Interviewer: The target is a bacterial carboxymuconolactone decarboxylase-like domain-containing protein.

Target sequence: MARITTITALAALYRTDQIDFHLRKGLDNGLTKDELVEAITHLAFYAGWPAAMTAMKTLKTIVEQAEGDTG

Starting minibinder: QSYMALVASGMSIDDVRRIAQRDFDDAVAEVDGDIREGERSGNPVEANLFKRLKKLMIVVQAEINARLDALENQ

Predicted complex (target, then binder):
Amino acid sequence: MARITTITALAALYRTDQIDFHLRKGLDNGLTKDELVEAITHLAFYAGWPAAMTAMKTLKTIVEQAEGDTG
Amino acid sequence: QSYMALVASGMSIDDVRRIAQRDFDDAVAEVDGDIREGERSGNPVEANLFKRLKKLMIVVQAEINARLDALENQ
Repeated sequence: MARITTITALAALYRTDQIDFHLRKGLDNGLTKDELVEAITHLAFYAGWPAAMTAMKTLKTIVEQAEGDTG
Repeated sequence: QSYMALVASGMSIDDVRRIAQRDFDDAVAEVDGDIREGERSGNPVEANLFKRLKKLMIVVQAEINARLDALENQ
């Protein structure tokens, strides 16, 4: 389902250069921030907490931008 | 690095459990810092998102431990 697809995409996020793309792609595909949070925590099961935390930090940046702070 | 892959590579389940717990504790400390930062800066949407994240992290860590326990009992 959508979460499995997101988890598969986030598993590829072991590559730092792809983390932002996959998180934004999830939002563009209709995932909510809460669904991304769920997917990131499940990433820890498949890839470990350090990889999940890299994704969490990137999500934090995306959320801060989406809350309307410019600059 | 997958904890299940570490088991498959031959690392002892006890060692994998210790690594997973250390990594989890470090991750929780970071998320707790993010929550406090959001609350301090008046960003309740962000702080609440990370509080929900922390609840899920606890659930996932329990699932990791349950899987390690299952592998140990095989």

Designer: Every structure and effect described here is a computed prediction, not a measurement.

Interviewer: What do the binder changes F24M and L49W do?

Designer: Their predicted effect is negative. M24 still rests against target W49, while the new tryptophan on helix 3 keeps target K33 and V37 but loses D34. Helix 2 also loses packing against target M53 and K60. The starting design remains the template, the best so far.

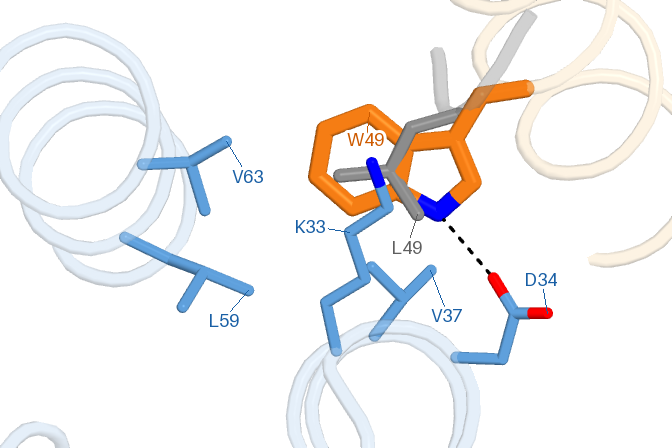
L49W is shown with the old side chain in gray, the new one in orange, and target K33, D34 and V37 in blue. The close-ups each come from a single predicted structure, whose polar contacts are dashed; only those that persist from model to model count as bonds in the text.

Interviewer: How about R52G with L53I?

Designer: The modelled interaction gets weaker. Glycine removes the salt bridge to target D34, I53 trades target V37 for K60, and the binder shifts. Both substitutions tend to suit helices less well, which may contribute.

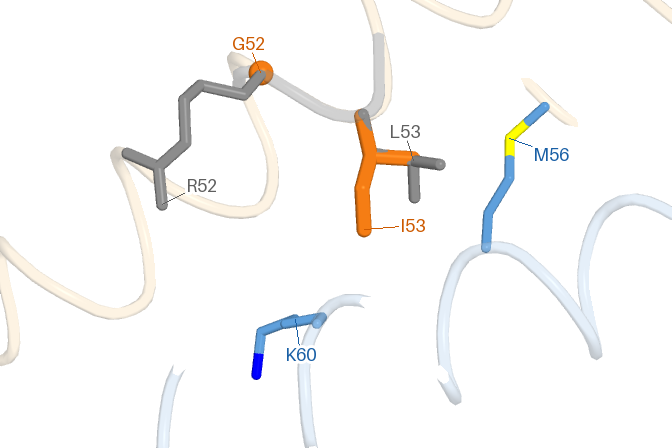
L53I and R52G appear near target M56 and K60, with the old binder laid onto the new pose.

Interviewer: And R17K with E46A?

Designer: The predicted effect is about neutral, so neither is kept. Position 17 has no lasting target contact either way. Alanine removes a negative charge near target E64 but also the packing against K60 and E64, so the effects may cancel.

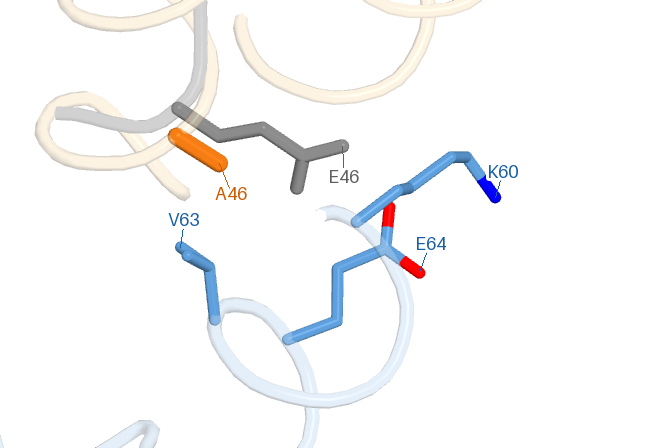
E46A is shown beside target K60, V63 and E64.

Interviewer: What happens with F24L and V31L?

Designer: They are predicted to destabilize the complex severely. In the template, these helix 2 residues lie against target W49 and M53, respectively. The candidate cannot be placed reliably, so its contacts offer no explanation.

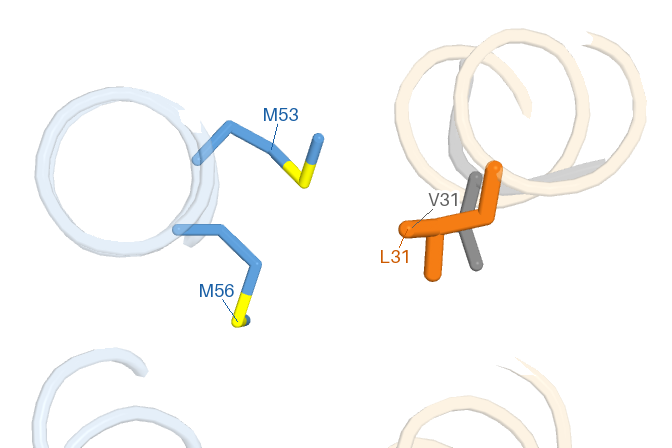
V31L is drawn with target M53 and M56.

Interviewer: What about D23I and V45A?

Designer: The predicted effect is strongly negative. Binder D23 normally sits against target W49 and P50, while V45 only grazes target E67. That makes D23I the likelier cause, but the candidate's placement is too uncertain to tell.

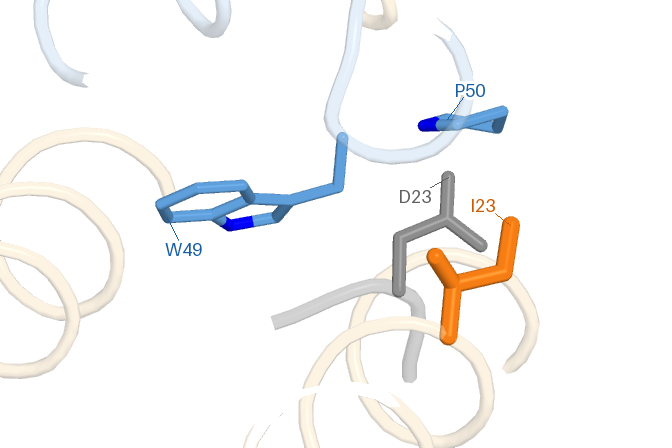
D23I appears beside target W49 and P50.

Interviewer: Suppose F24L is paired with E63N?

Designer: The modelled interaction gets far weaker, again without a dependable pose. The template's E63 only brushes target F45. Both candidates containing F24L fare badly, suggesting that leucine is a poor partner there for target W49, though neither isolates it.

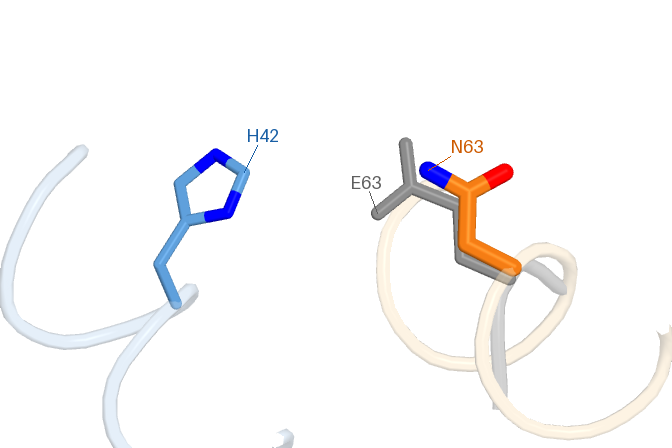
E63N is shown near target H42, with the candidate laid onto the template's pose.

Interviewer: How do E30T, D34Q and E37Y fare together?

Designer: They are predicted to destabilize the complex. These helix 2 acids form salt bridges, E30 with target K57 and the others with target K60. T30 and Q34 retain packing, Y37 has no steady partner, and the bridges disappear. Lost charge pairing is the probable cost.

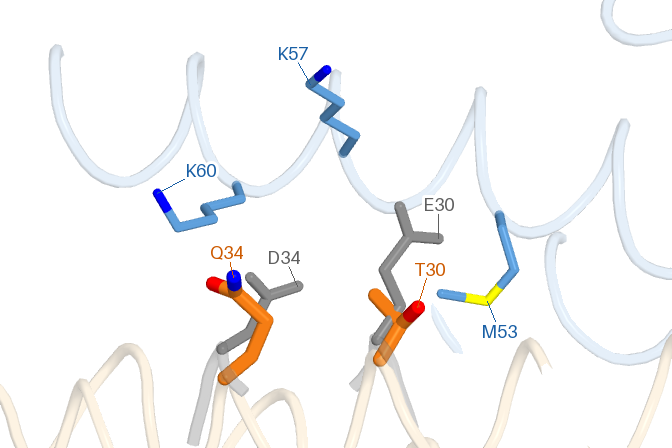
E30T and D34Q are drawn with target M53, K57 and K60.

Interviewer: And M57E with V60M?

Designer: The predicted effect is very negative. In the template, M57 touches target W49, and V60 fits against target T41, F45 and W49. Burying a charge or crowding this largely nonpolar patch could be responsible, but no trustworthy pose emerges.

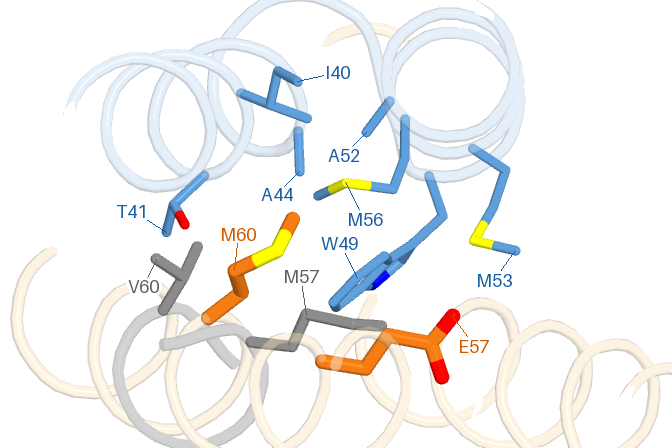
M57E and V60M appear among target T41, W49, M53 and M56.

Interviewer: What comes of D26A, E46M and L68F?

Designer: The modelled interaction gets stronger, and all three enter the template. M46 keeps the packing on target K60 and E64, adds V63, and removes the like charge near E64. Unlike alanine, methionine may relieve repulsion while still covering the surface. Positions 26 and 68 have no steady target contact, but could contribute indirectly.

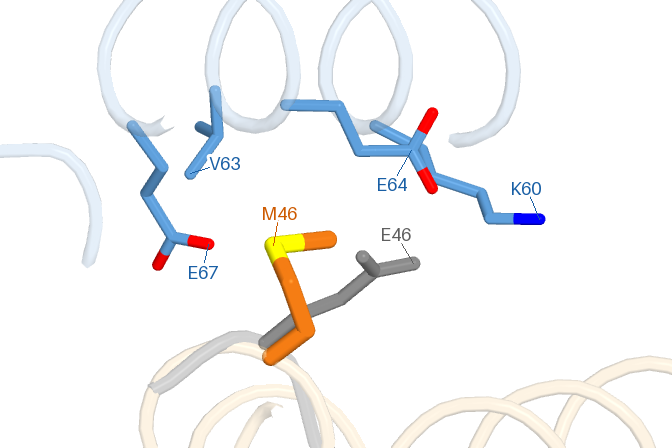
E46M is shown with target K60, V63, E64 and E67.

Interviewer: On that template, what do S2D, A27W and D34G do?

Designer: They are predicted to destabilize the complex greatly. Position 2 stays peripheral, while W27 spreads beyond target M53 to W49, P50 and K57. Glycine gives up the salt bridge to target K60 and may loosen helix 2. Wider contact at one position does not guarantee a better design.

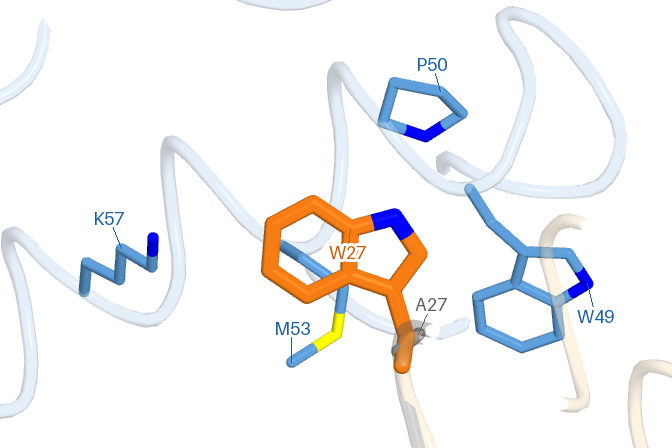
A27W is drawn beside target W49, P50, M53 and K57.

Interviewer: How about L49I and R52H?

Designer: Their predicted effect is negative. I49 keeps target K33 but loses V37, and H52 touches target D34 without arginine's salt bridge. Either loss could matter; isoleucine branches nearer the backbone than leucine and may fit less well.

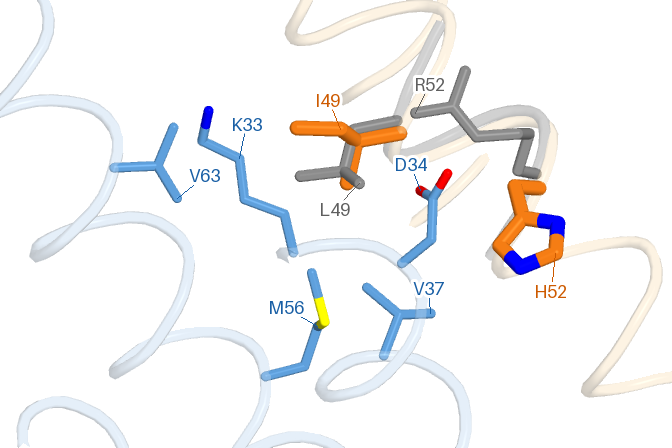
L49I and R52H appear with target K33, D34 and V37.

Interviewer: And S2I with L56E?

Designer: The modelled interaction is essentially unchanged, and the template stays. I2 lies against target Y46 and A47 and forms a backbone hydrogen bond with Y46. E56 keeps target T41 but loses E38. A gain in the loop may offset a loss on helix 3.

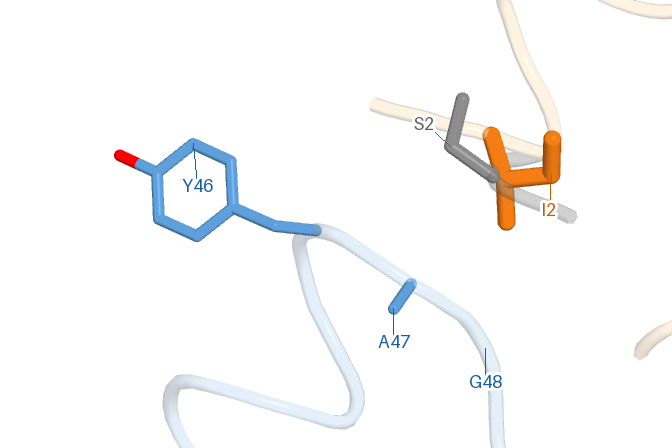
S2I is shown next to target Y46, A47 and G48.

Interviewer: What follows from E30Y, N43R and M46D?

Designer: This candidate has a weaker modelled interaction. Y30 replaces the salt bridge to target K57 with packing on M53 and K57, and R43 only skims target E64. D46 loses methionine's packing and puts a negative charge near target E67, plausibly bringing repulsion back.

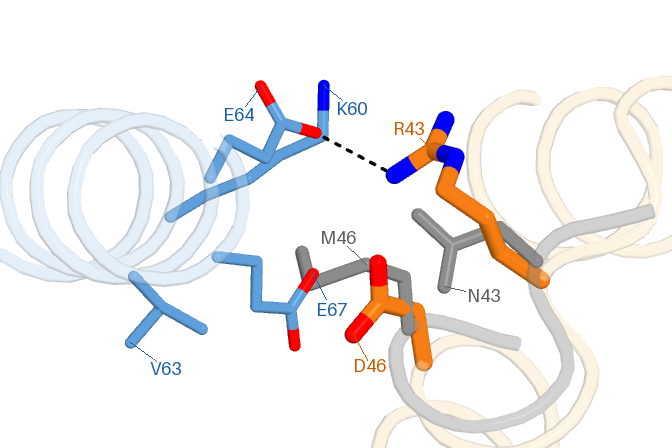
M46D and N43R are drawn with target K60, V63, E64 and E67.

Interviewer: What about V45K and V60L?

Designer: A large destabilization of the complex is predicted. K45 loses valine's contact with target E67, and binder M46 comes off target K60. L60 adds target F45 to its partners T41, H42 and W49. As with V60M, extra bulk may be unwelcome, though the contacts do not explain so large a drop.

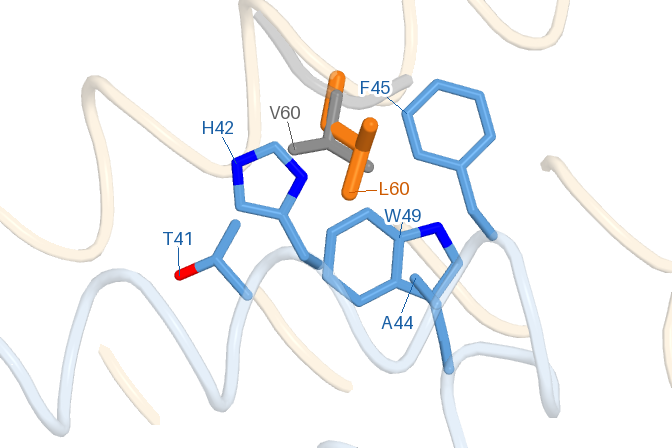
V60L appears among target T41, H42, F45 and W49.

Interviewer: How do R52T and E63Q fare?

Designer: They are predicted to stabilize the complex, and both join the template. T52 gives up the salt bridge, only brushing target D34 and V37, while Q63 stays against target F45. Binder L49 and F50 now reach target M56, and L56 reaches target V37. This nonpolar packing may outweigh the lost bridge, so that bridge alone probably does not explain the R52G and R52H candidates.

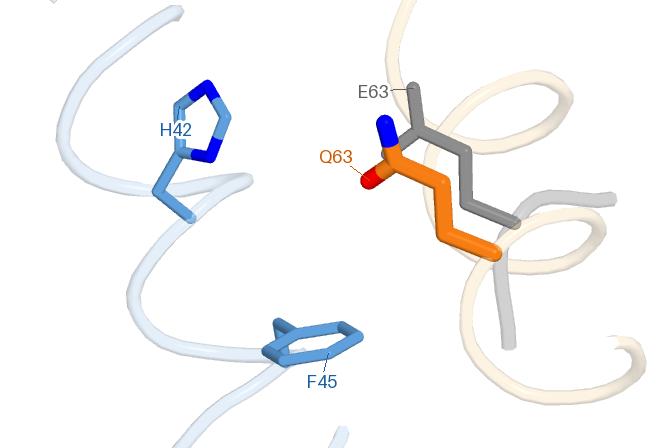
E63Q is shown beside target H42 and F45.

Interviewer: And Y3F with M46S?

Designer: The predicted effect is negative. Phenylalanine lacks tyrosine's hydroxyl, and position 3 loses its hydrogen bond to the target W49 backbone, moving from target G48 and W49 to F45. The short S46 hardly reaches target K60 and E64. Either change could be responsible.

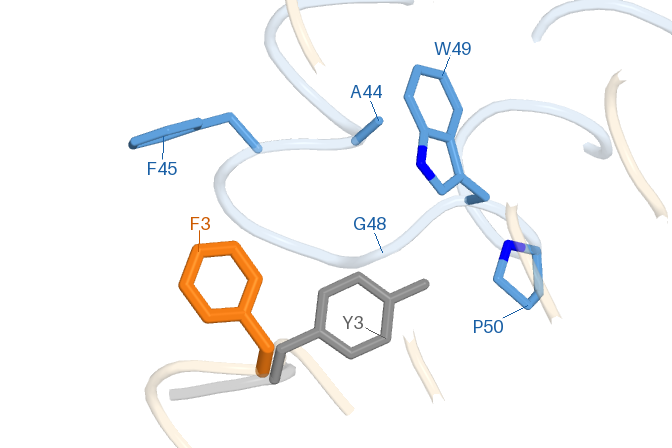
Y3F is drawn with target F45, G48 and W49.

Interviewer: What happens with E37L and M46R?

Designer: The modelled interaction gets much weaker. Leucine cannot keep binder E37's salt bridge to target K60, and arginine would bring a positive charge toward that same lysine. Repulsion is plausible, but the candidate has no reliable placement to support that reading.

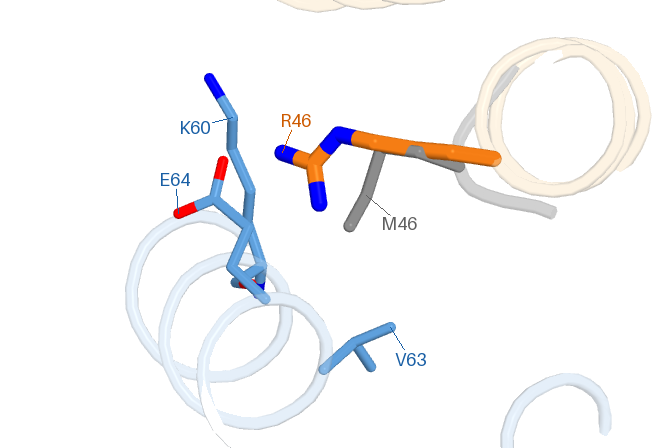
M46R appears near target K60, V63 and E64, with the candidate laid onto the template's pose.

Interviewer: How about E30K and M46I?

Designer: Little difference is predicted, so the template stands. I46 covers target K60, V63 and E64 as methionine does. K30 loses the salt bridge to target K57, hinting that this pairing is dispensable.

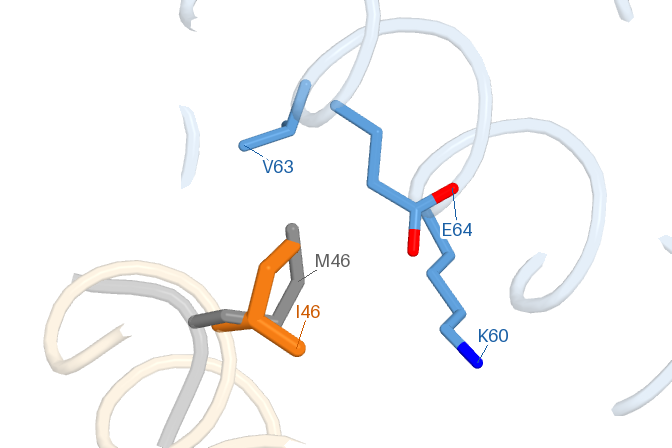
M46I is shown with target K60, V63 and E64.

Interviewer: What do V31A and V59P do?

Designer: Their predicted effect is positive, and both are kept. A31 lets go of target M53, and position 59 has no steady target contact before or after. Elsewhere, E30 gains target M53, L49 gains target L59, and T52 hydrogen bonds to target D34. The helices may settle differently, but proline usually disrupts a helix, and the contacts do not reveal which change helps.

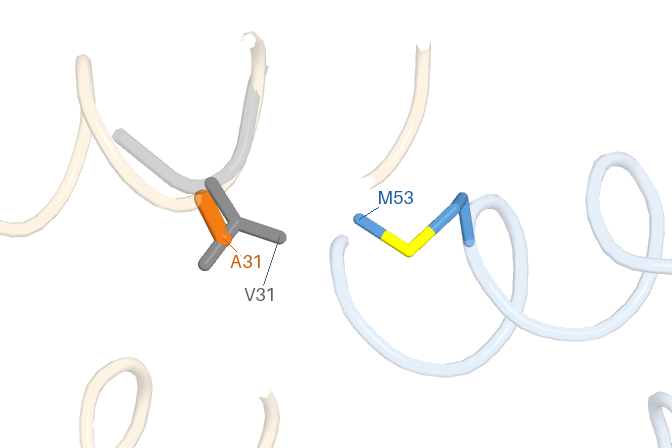
V31A is drawn beside target M53.

Interviewer: Which design is best overall?

Designer: The one carrying D26A, V31A, E46M, R52T, V59P, E63Q and L68F. Its modelled interaction is far stronger than the starting design's, and its interface is predicted with confidence.

Final sequence: QSYMALVASGMSIDDVRRIAQRDFDAAVAEADGDIREGERSGNPVMANLFKTLKKLMIPVQAQINARFDALENQ

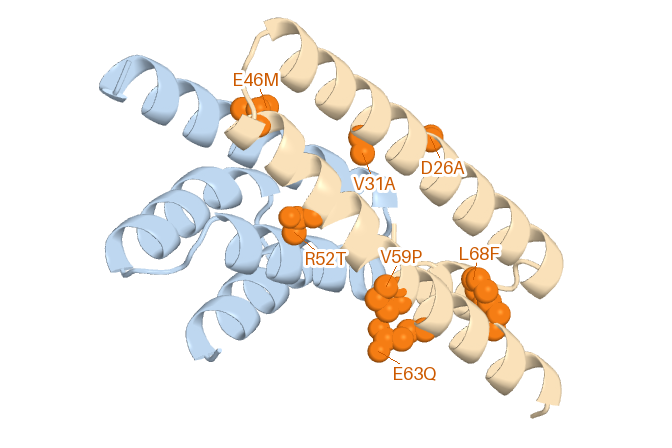
The whole final complex shows the target in pale blue, the binder in pale orange, and side chains that differ from the start as orange spheres.

Interviewer: What does this target want from a binder?

Designer: The predictions favor a close, largely nonpolar fit around target W49. Binder Y3, D23, F24, M57 and V60 pack there, with hydrogen bonds from Y3 and Q61. Along helix 3, hydrophobic L49, F50, L53 and L56 cover the patch formed by target V37, T41 and M56, while Q63 and I64 meet target F45.

They also favor acids at binder positions 34 and 37 facing target K60, and methionine or isoleucine at 46 against target V63. Position 30 seems more tolerant, 31 accepts a small alanine, and threonine at 52 can partner target D34.

Because the changes come in groups, the cautions are inferences. The predictions favor avoiding charge at binder positions 46 and 57, extra bulk at 27, 31 and 60, leucine at 24, glycine at helical contact sites, and replacement of Y3, D23 or L49.